# A nanobody meets a PepSY domain, side chain by side chain

Our target is a PepSY domain-containing protein from Hyphomicrobium: MHRLHRRCTFAAALFAMLAGGFAHADDVGPETAKRLLSEGRIKPLSEILDAVRSQVAGEMLEVELELEKTGYVYELKLLRPDGKVQEIEADAASGKILKIEDDD

Our starting binder is this nanobody: EVQLQASGGGLVQAGGSLRLSCAASGSVSNIYEMAWYRQSPGKERELVAKSNSEGNSVADSVKGRFTISNDAAKNTVDLQMNSLKPEDTAVYYCNAVVLDTSTTPYKFLFVWGQGTQVTVSS

Predicted starting complex, target first:
């Protein structure tokens, strides 16, 4: 008696679609970020935000996690009080701010 | 896709209490952090309290007086403000850090609710 057909298709389809699909983007998605965090390869976004808030005035607009030649980097865009956009890069593994650029 | 609705502000005497509430709707599974900010006239917007998977925290200036709590099932974050002082007078803003999956690369965006006025009279 074969009972495997009732459960295999349900579990296999759901697992395959959800577990691997989000690595399709070249940049880091939420599942990859979660994995890197659990492996100790990056610091949490909240720690990066705290460091930037303590050093730079302005309103944060967006953050990306990217893989560059030097490793994983958080890229942040911040709206300064004077209305200009500032770009900040932080090393994701150490949390250290690597550079701050004005976006003239 | 994430929308924030703040409520609970108003006028209160010094020493009194208020509770602010922020409800998130839309793609709430993408919320990474929720926070309360405030802005007094002539000052920049400042972080008052935040809640994320690492826990809750409040700014030093309100420590011992303000408490943030969240209800993940309702996607709300509340700010309990006790022992209010006139210097707490400000517009309070709810904020969420949200993963935006509508573009490539994926981004974390900062979403703001409408401000709610808190006025503390002496």
């Amino acid at each position: 008696m074969h009972r495997l057909h009732r459960r295999c298709t349900f579990a296999a389809a759901l697992f395959a679609m959800l577990a691997g699909g989000f690595a399709h983007a070249d940049d880091v998605g939420p599942e990859t970020a979660k994995r890197l965090l659990s492996e100790g390869r990056i610091k949490p976004l909240s720690e990066i935000l705290d460091a930037v808030r303590s050093q730079v005035a302005g309103e944060m607009l967006e953050v990306e996690l990217e893989l560059e030649k030097t490793g994983y980097v958080y890229e942040l865009k911040l709206l300064r009080p004077d209305g200009k956009v500032q770009e900040i890069e932080a090393d994701a593994a150490s949390g250290k701010i690597l550079k701050i650029e004005d976006d003239d | 896709e994430v929308q924030l609705q703040a409520s609970g502000g108003g006028l209160v005497q010094a020493g009194g209490s208020l509770r602010l509430s922020c409800a998130a709707s839309g793609s709430v599974s993408n919320i990474y952090e929720m926070a309360w900010y405030r802005q007094s006239p002539g000052k920049e917007r400042e972080l008052v309290a935040k809640s994320n998977s690492e826990g809750n925290s409040v700014a030093d200036s309100v420590k011992g007086r303000f408490t943030i709590s969240n209800d993940a099932a309702k996607n709300t974050v509340d700010l309990q403000m006790n022992s209010l002082k006139p210097e707490d007078t400000a517009v309070y803003y709810c904020n969420a850090v949200v993963l935006d999956t509508s573009t490539t690369p994926y981004k974390f965006l900062f979403v703001w609710g409408q401000g709610t006025q808190v006025t503390v009279s002496s």

We number residues sequentially along each chain, without an antibody numbering scheme. Every structure and every verdict on binding here comes from computation, and none from experiment.

Let's begin with the site. The target offers an acidic strand, E59 to L65, and the binder's CDR3 lies along it, with K107 forming salt bridges to target E62 and E64. Nearby is a target helix carrying L45, S46, L49, D50 and R53. Binder Y32 and E54 meet the start of that helix, while binder E33 and K50 pair with its charges. Finally, the tip of CDR3 rests against target D27 to P30.

Each trial mutates the best design so far, which we call the parent, and is judged against it.

## The body and tip of CDR3

Trial 1 is F110→Y, and the result is a poorer predicted binder. In the parent, F110 lies against target L49 and M60 through V63, with a backbone hydrogen bond to target L61. The tyrosine variant cannot be placed reliably, so we have no new contacts to inspect. Perhaps this largely nonpolar patch leaves an added hydroxyl without a partner.

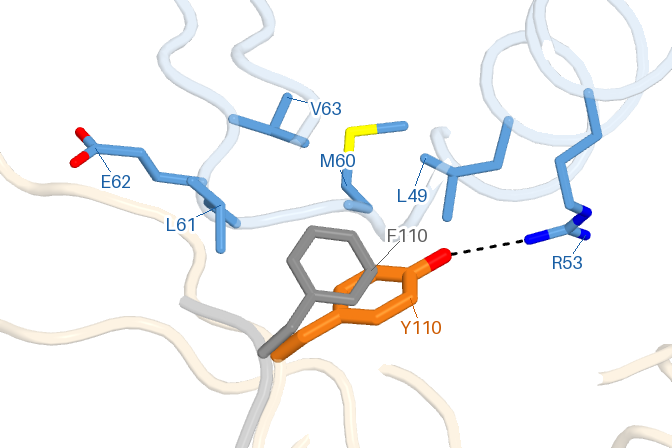
F110→Y is shown among target L49, R53 and M60 to V63, with the old side chain gray, the new one orange and target residues blue. Each close-up shows one of several predicted models, with close polar atoms joined by dashes; the text follows the consensus of the predictions, so the two can differ.

Trial 2, T104→P at the tip of CDR3, gives a predicted gain. The threonine only grazes target A25, whereas the proline brushes target V28, G29 and P30. Two residues along, binder Y106 gains backbone hydrogen bonds to target V28 and L65, although a few packing contacts disappear, including binder F108 against target V63. Proline restricts the backbone, so it may favor a loop shape that lines up those bonds. We carry P104 forward.

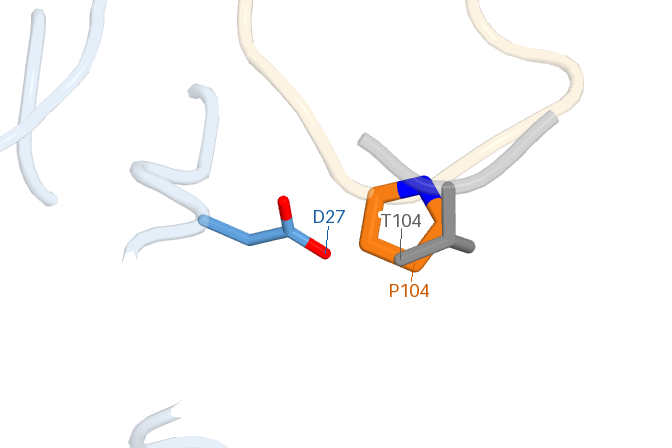
T104→P is shown beside target D27.

## CDR1, CDR2 and the flank of CDR3

With trial 3, Y32→N in CDR1, predicted affinity falls. The tyrosine rests on target L45 and S46 and hydrogen-bonds to the S46 backbone. Asparagine hardly reaches L45. It is polar too, but probably too short to replace either the ring's packing or the hydrogen bond.

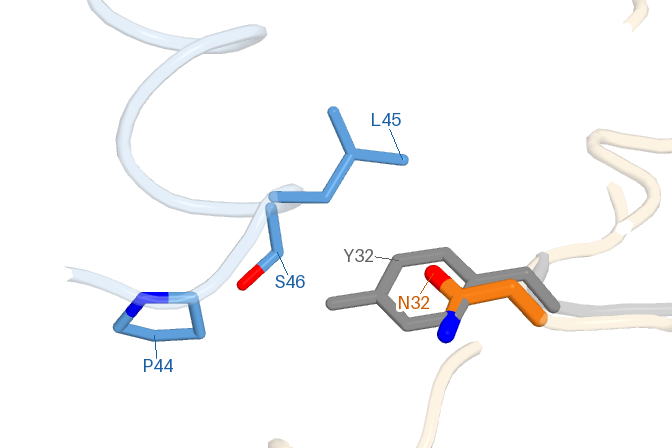
Y32→N appears with target P44, L45 and S46.

Trial 4 makes S102→D in CDR3, and predicted binding is greatly improved. The serine has no lasting target contact, and the aspartate merely skims target P30. Elsewhere, binder P104 and Y106 settle against target G29, while binder F110 loses target V63. These modest changes don't explain so large an effect, though aspartate might help set the loop's shape. D102 joins the parent.

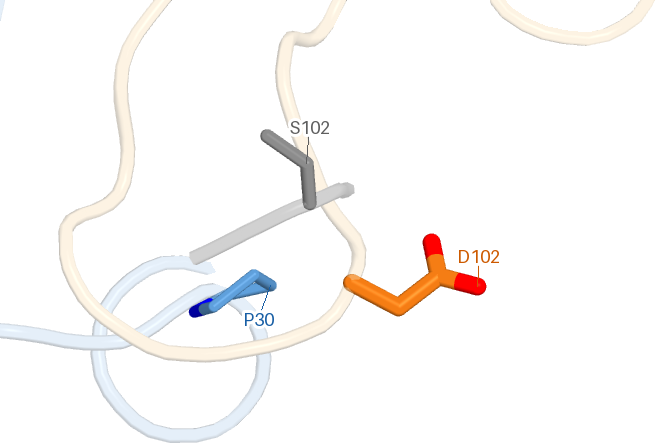
S102→D is drawn near target P30.

Trial 5, E54→L in CDR2, is predicted to diminish binding. Glutamate hydrogen-bonds to target S46, while leucine makes only glancing contact there. A nonpolar side chain seems a poor exchange beside this serine.

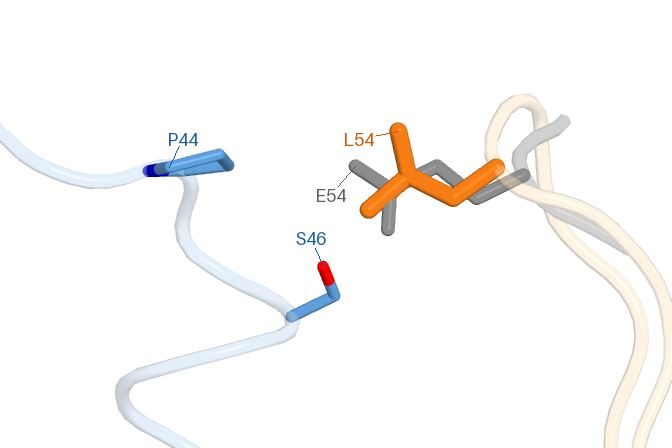
E54→L is shown with target P44 and S46.

## The target's helix and strand

Trial 6 combines N52→R + L109→F, for a large predicted loss. Both original residues touch the target only lightly. The new CDR2 arginine hydrogen-bonds to target S46 and forms a salt bridge with target D50, and the CDR3 phenylalanine leans on target E62. However, binder R52 and K50 both now sit close to target R53. Crowded positive charges may outweigh the added contacts, but we cannot separate the two mutations.

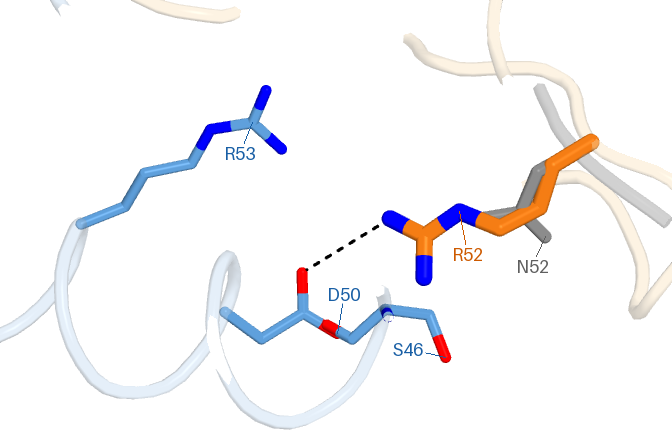
N52→R appears with target S46, D50 and R53.

In trial 7, Y32→L + F108→L, predicted affinity falls sharply. In the parent, both rings press on target L45, and F108 also contacts target V63. No dependable pose emerges for the variant. Leucine keeps the hydrophobic character but lacks a ring's reach and flat face, which may matter at either position.

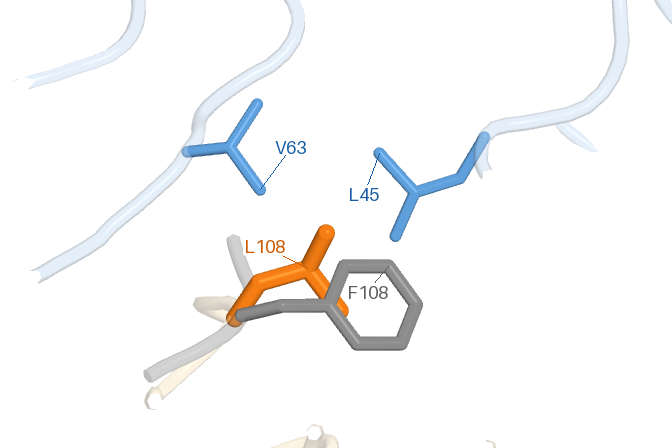
F108→L is shown beside target L45 and V63, with the variant laid onto the parent's pose.

## Along the CDR3 loop

Trial 8, T103→M + L109→H, yields a better predicted binder. Methionine grazes target P30, just as threonine does. Leucine brushes target L61 and E62, and histidine only L61. Binder F110 regains target V63 but gives up target L49 and its backbone bond to L61. Histidine might suit the acidic surroundings, yet the contacts offer no clear explanation, and neither mutation can take the credit alone. Both are carried forward.

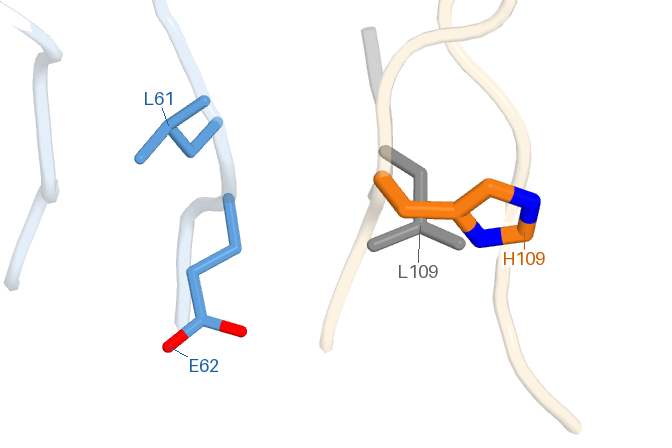
L109→H is drawn with target L61 and E62.

Trial 9 is T101→D, and predicted binding is greatly reduced. The threonine lightly touches target P30. The aspartate finds no stable partner, and the binder adopts a different pose. The new charge may disturb the loop or sit badly near an acidic target. Notice that aspartate has opposite effects at neighboring binder positions 101 and 102.

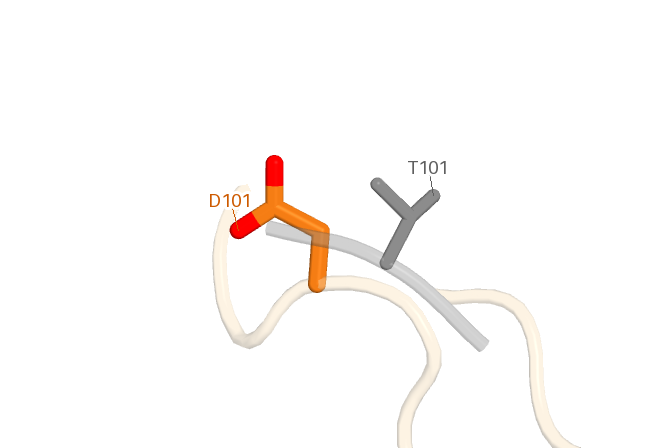
T101→D is shown with no target residue close enough to draw.

## Around target P44, L45 and S46

Trial 10 tries E54→L on the current parent and gives a predicted loss. Here glutamate only skims target P44 and S46, while leucine packs against P44. Binder E33 and K50 gain hydrogen bonds to target S46, but binder L47 leaves target R53, and binder F110 replaces V97 against target L49. The extra packing apparently does not make up for removing glutamate.

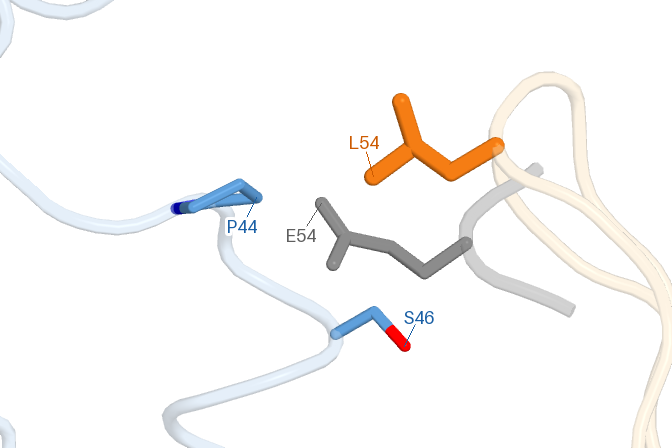
E54→L appears beside target P44 and S46.

Trial 11 revisits Y32→N, and predicted binding is reduced. The parent's tyrosine hydrogen-bonds to the backbone of both target L45 and S46 and packs against them, whereas asparagine keeps only a faint touch on L45. Binder E54 picks up a hydrogen bond to target S46, which seems too little compensation.

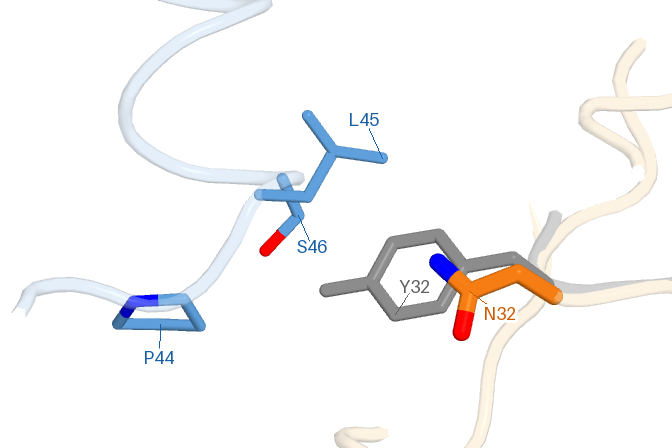
Y32→N is drawn near target P44, L45 and S46.

Trial 12 joins the two as Y32→N + E54→L, producing a poorer predicted binder. Again the tyrosine's hydrogen bonds vanish, leucine rests on target P44, and binder V97 loses target L49. Each mutation is unfavorable alone, and pairing them brings no rescue.

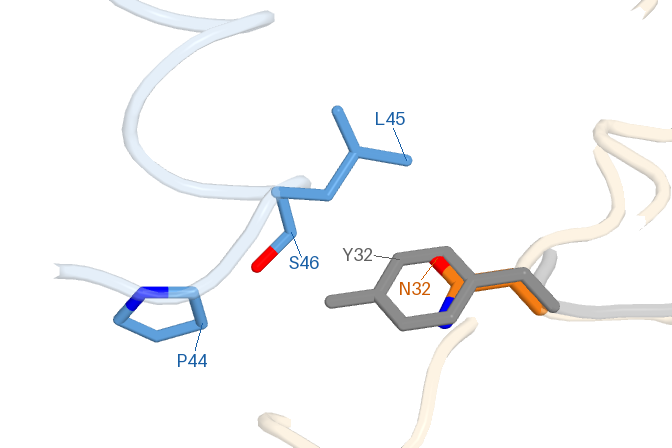
Y32→N, from the double mutation, is shown with target P44, L45 and S46.

With trial 13, E54→Q, predicted affinity falls steeply. In place of glutamate's light contact with target P44 and S46, glutamine lies against target L37 and bonds to its backbone. The pose shifts: binder S29 and I31 hydrogen-bond to target K34, while binder Y32 moves toward target A33 and loses much of its hold on L45 and S46. Glutamine is nearly glutamate's size but neutral, so we might infer that the charge helps maintain the parent's pose, even without a salt bridge to the target.

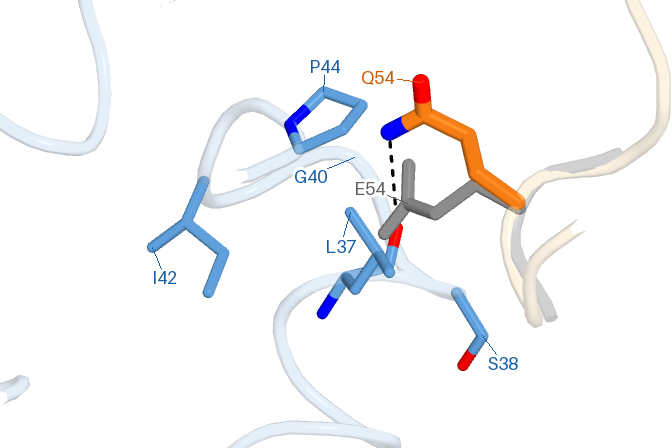
E54→Q appears with target L37, S38, G40, I42 and P44.

Trial 14, Y32→F, brings a large predicted loss. Without its hydroxyl, the ring leaves target L45 and S46 for target A33, K34 and L37. As the pose shifts, binder E33, Y37 and L47 all lose their contacts with target R53. Taken with the asparagine trials, this suggests that the position needs both reach and a hydrogen-bonding tip. A bare ring may cost more than asparagine because it settles on another patch.

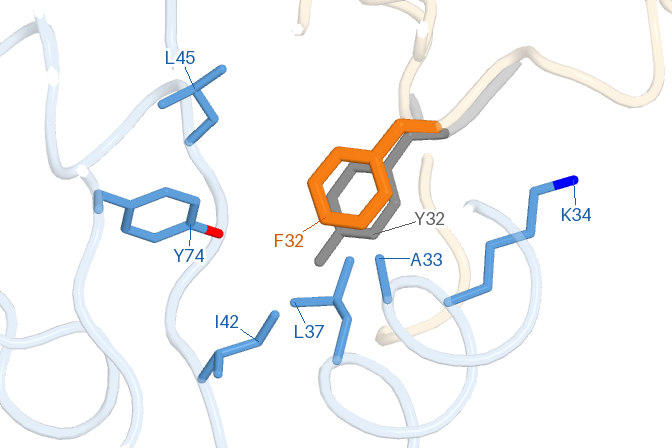
Y32→F is shown among target A33, K34, L37, I42, L45 and Y74.

## CDR2 and CDR3 together

Trial 15 pairs E54→L + V98→P, and the variant is a much poorer predicted binder. In the parent, E54 grazes target P44 and S46, and V98 has no consistent target contact. The variant's placement is too uncertain to read. We have seen the leucine cost something alone, and proline could add to that by distorting the base of CDR3, but its effect is not isolated.

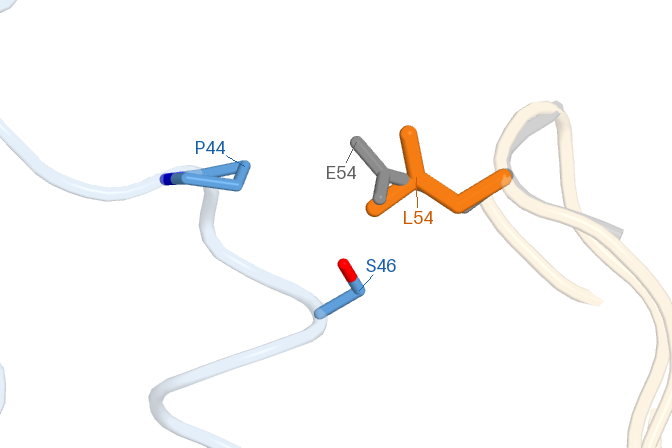
E54→L is drawn near target P44 and S46, with the variant laid onto the parent's pose.

Trial 16, K50→V + P105→N, is predicted to diminish binding greatly. Valine loses the lysine's salt bridge to target D50. Asparagine keeps the proline's contact with target E64 and adds a hydrogen bond, but the pose shifts and binder P104 comes away from target D27 and G29. The missing charge pair, a looser loop tip, or both could be responsible.

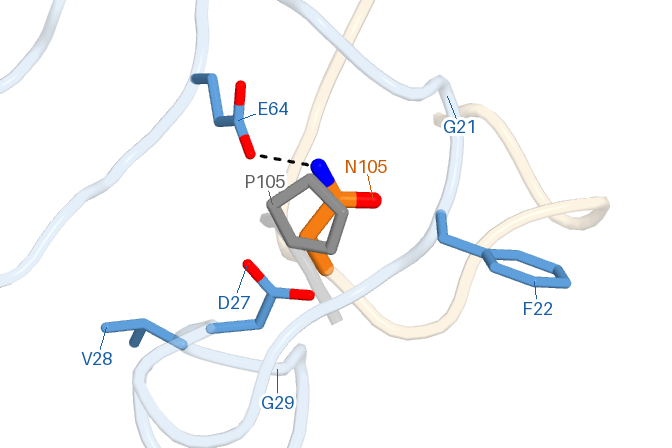
P105→N appears with target G21, F22, D27 to G29, and E64.

In trial 17, E54→V + P105→L, predicted binding is sharply reduced. Valine lacks even glutamate's light target contacts. Leucine trades the proline's packing against target E64 for glancing contact with E64 and D27 to P30. Binder F110 recovers its backbone bond to target L61, but binder L47 loses target R53, and binder P104 again loses target D27 and G29. That recurring loss hints that P105 supports the tip, although it is never mutated alone.

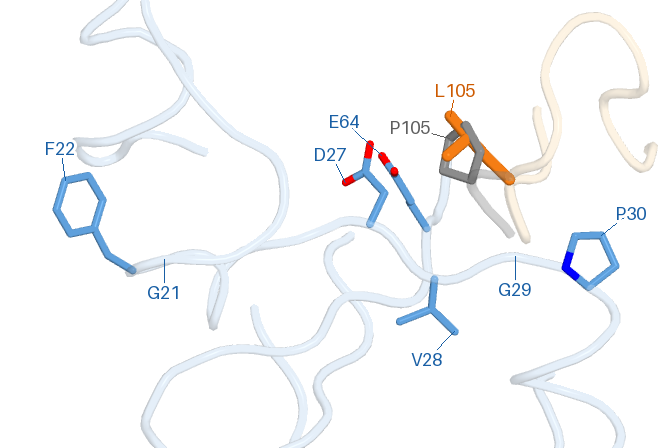
P105→L is shown with target G21, F22, D27 to P30, and E64.

## The whole interface

The best design is the one from trial 8, carrying S102→D + T103→M + T104→P + L109→H, and it is a far better predicted binder than the start, with a confidently modelled interface.

Here is its sequence: EVQLQASGGGLVQAGGSLRLSCAASGSVSNIYEMAWYRQSPGKERELVAKSNSEGNSVADSVKGRFTISNDAAKNTVDLQMNSLKPEDTAVYYCNAVVLDTDMPPYKFHFVWGQGTQVTVSS

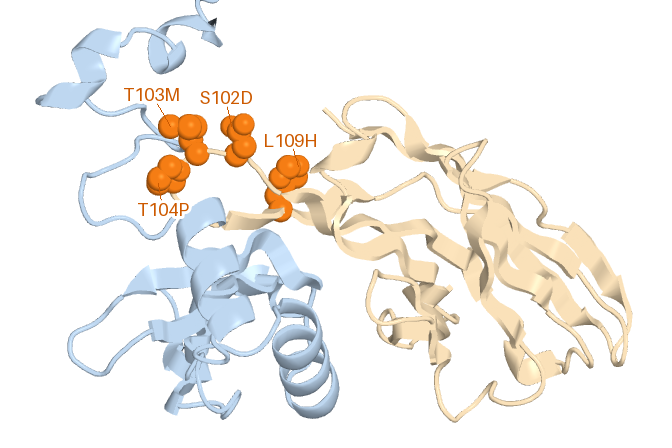
The final complex is shown with the target pale blue, the binder pale orange and the side chains that differ from the start as orange spheres.

So what does this target want from a binder? At its helix, the predictions favor a tyrosine at binder position 32, bonding to the backbone of target L45 and S46, and a glutamate at binder position 54. They also retain complementary charges, with binder E33 facing target R53 and binder K50 facing target D50.

Along the strand, the favored design keeps aromatic Y106, F108 and F110, with backbone bonds from the first two, and a positive K107 against target E62. All the retained mutations fall at CDR3 positions that start with little or no target contact. There the predictions favor aspartate at 102, proline at 104 beside P105, and the M103 and H109 pair, perhaps because they position their neighbors.

The predictions argue against shortening binder Y32 or removing its hydroxyl, neutralizing E54, adding a hydroxyl to F110, or putting aspartate at 101. More tentatively, because the evidence comes from paired mutations, they discourage replacing binder K50, P105 or F108, placing proline at 98, and adding positive charge beside target R53.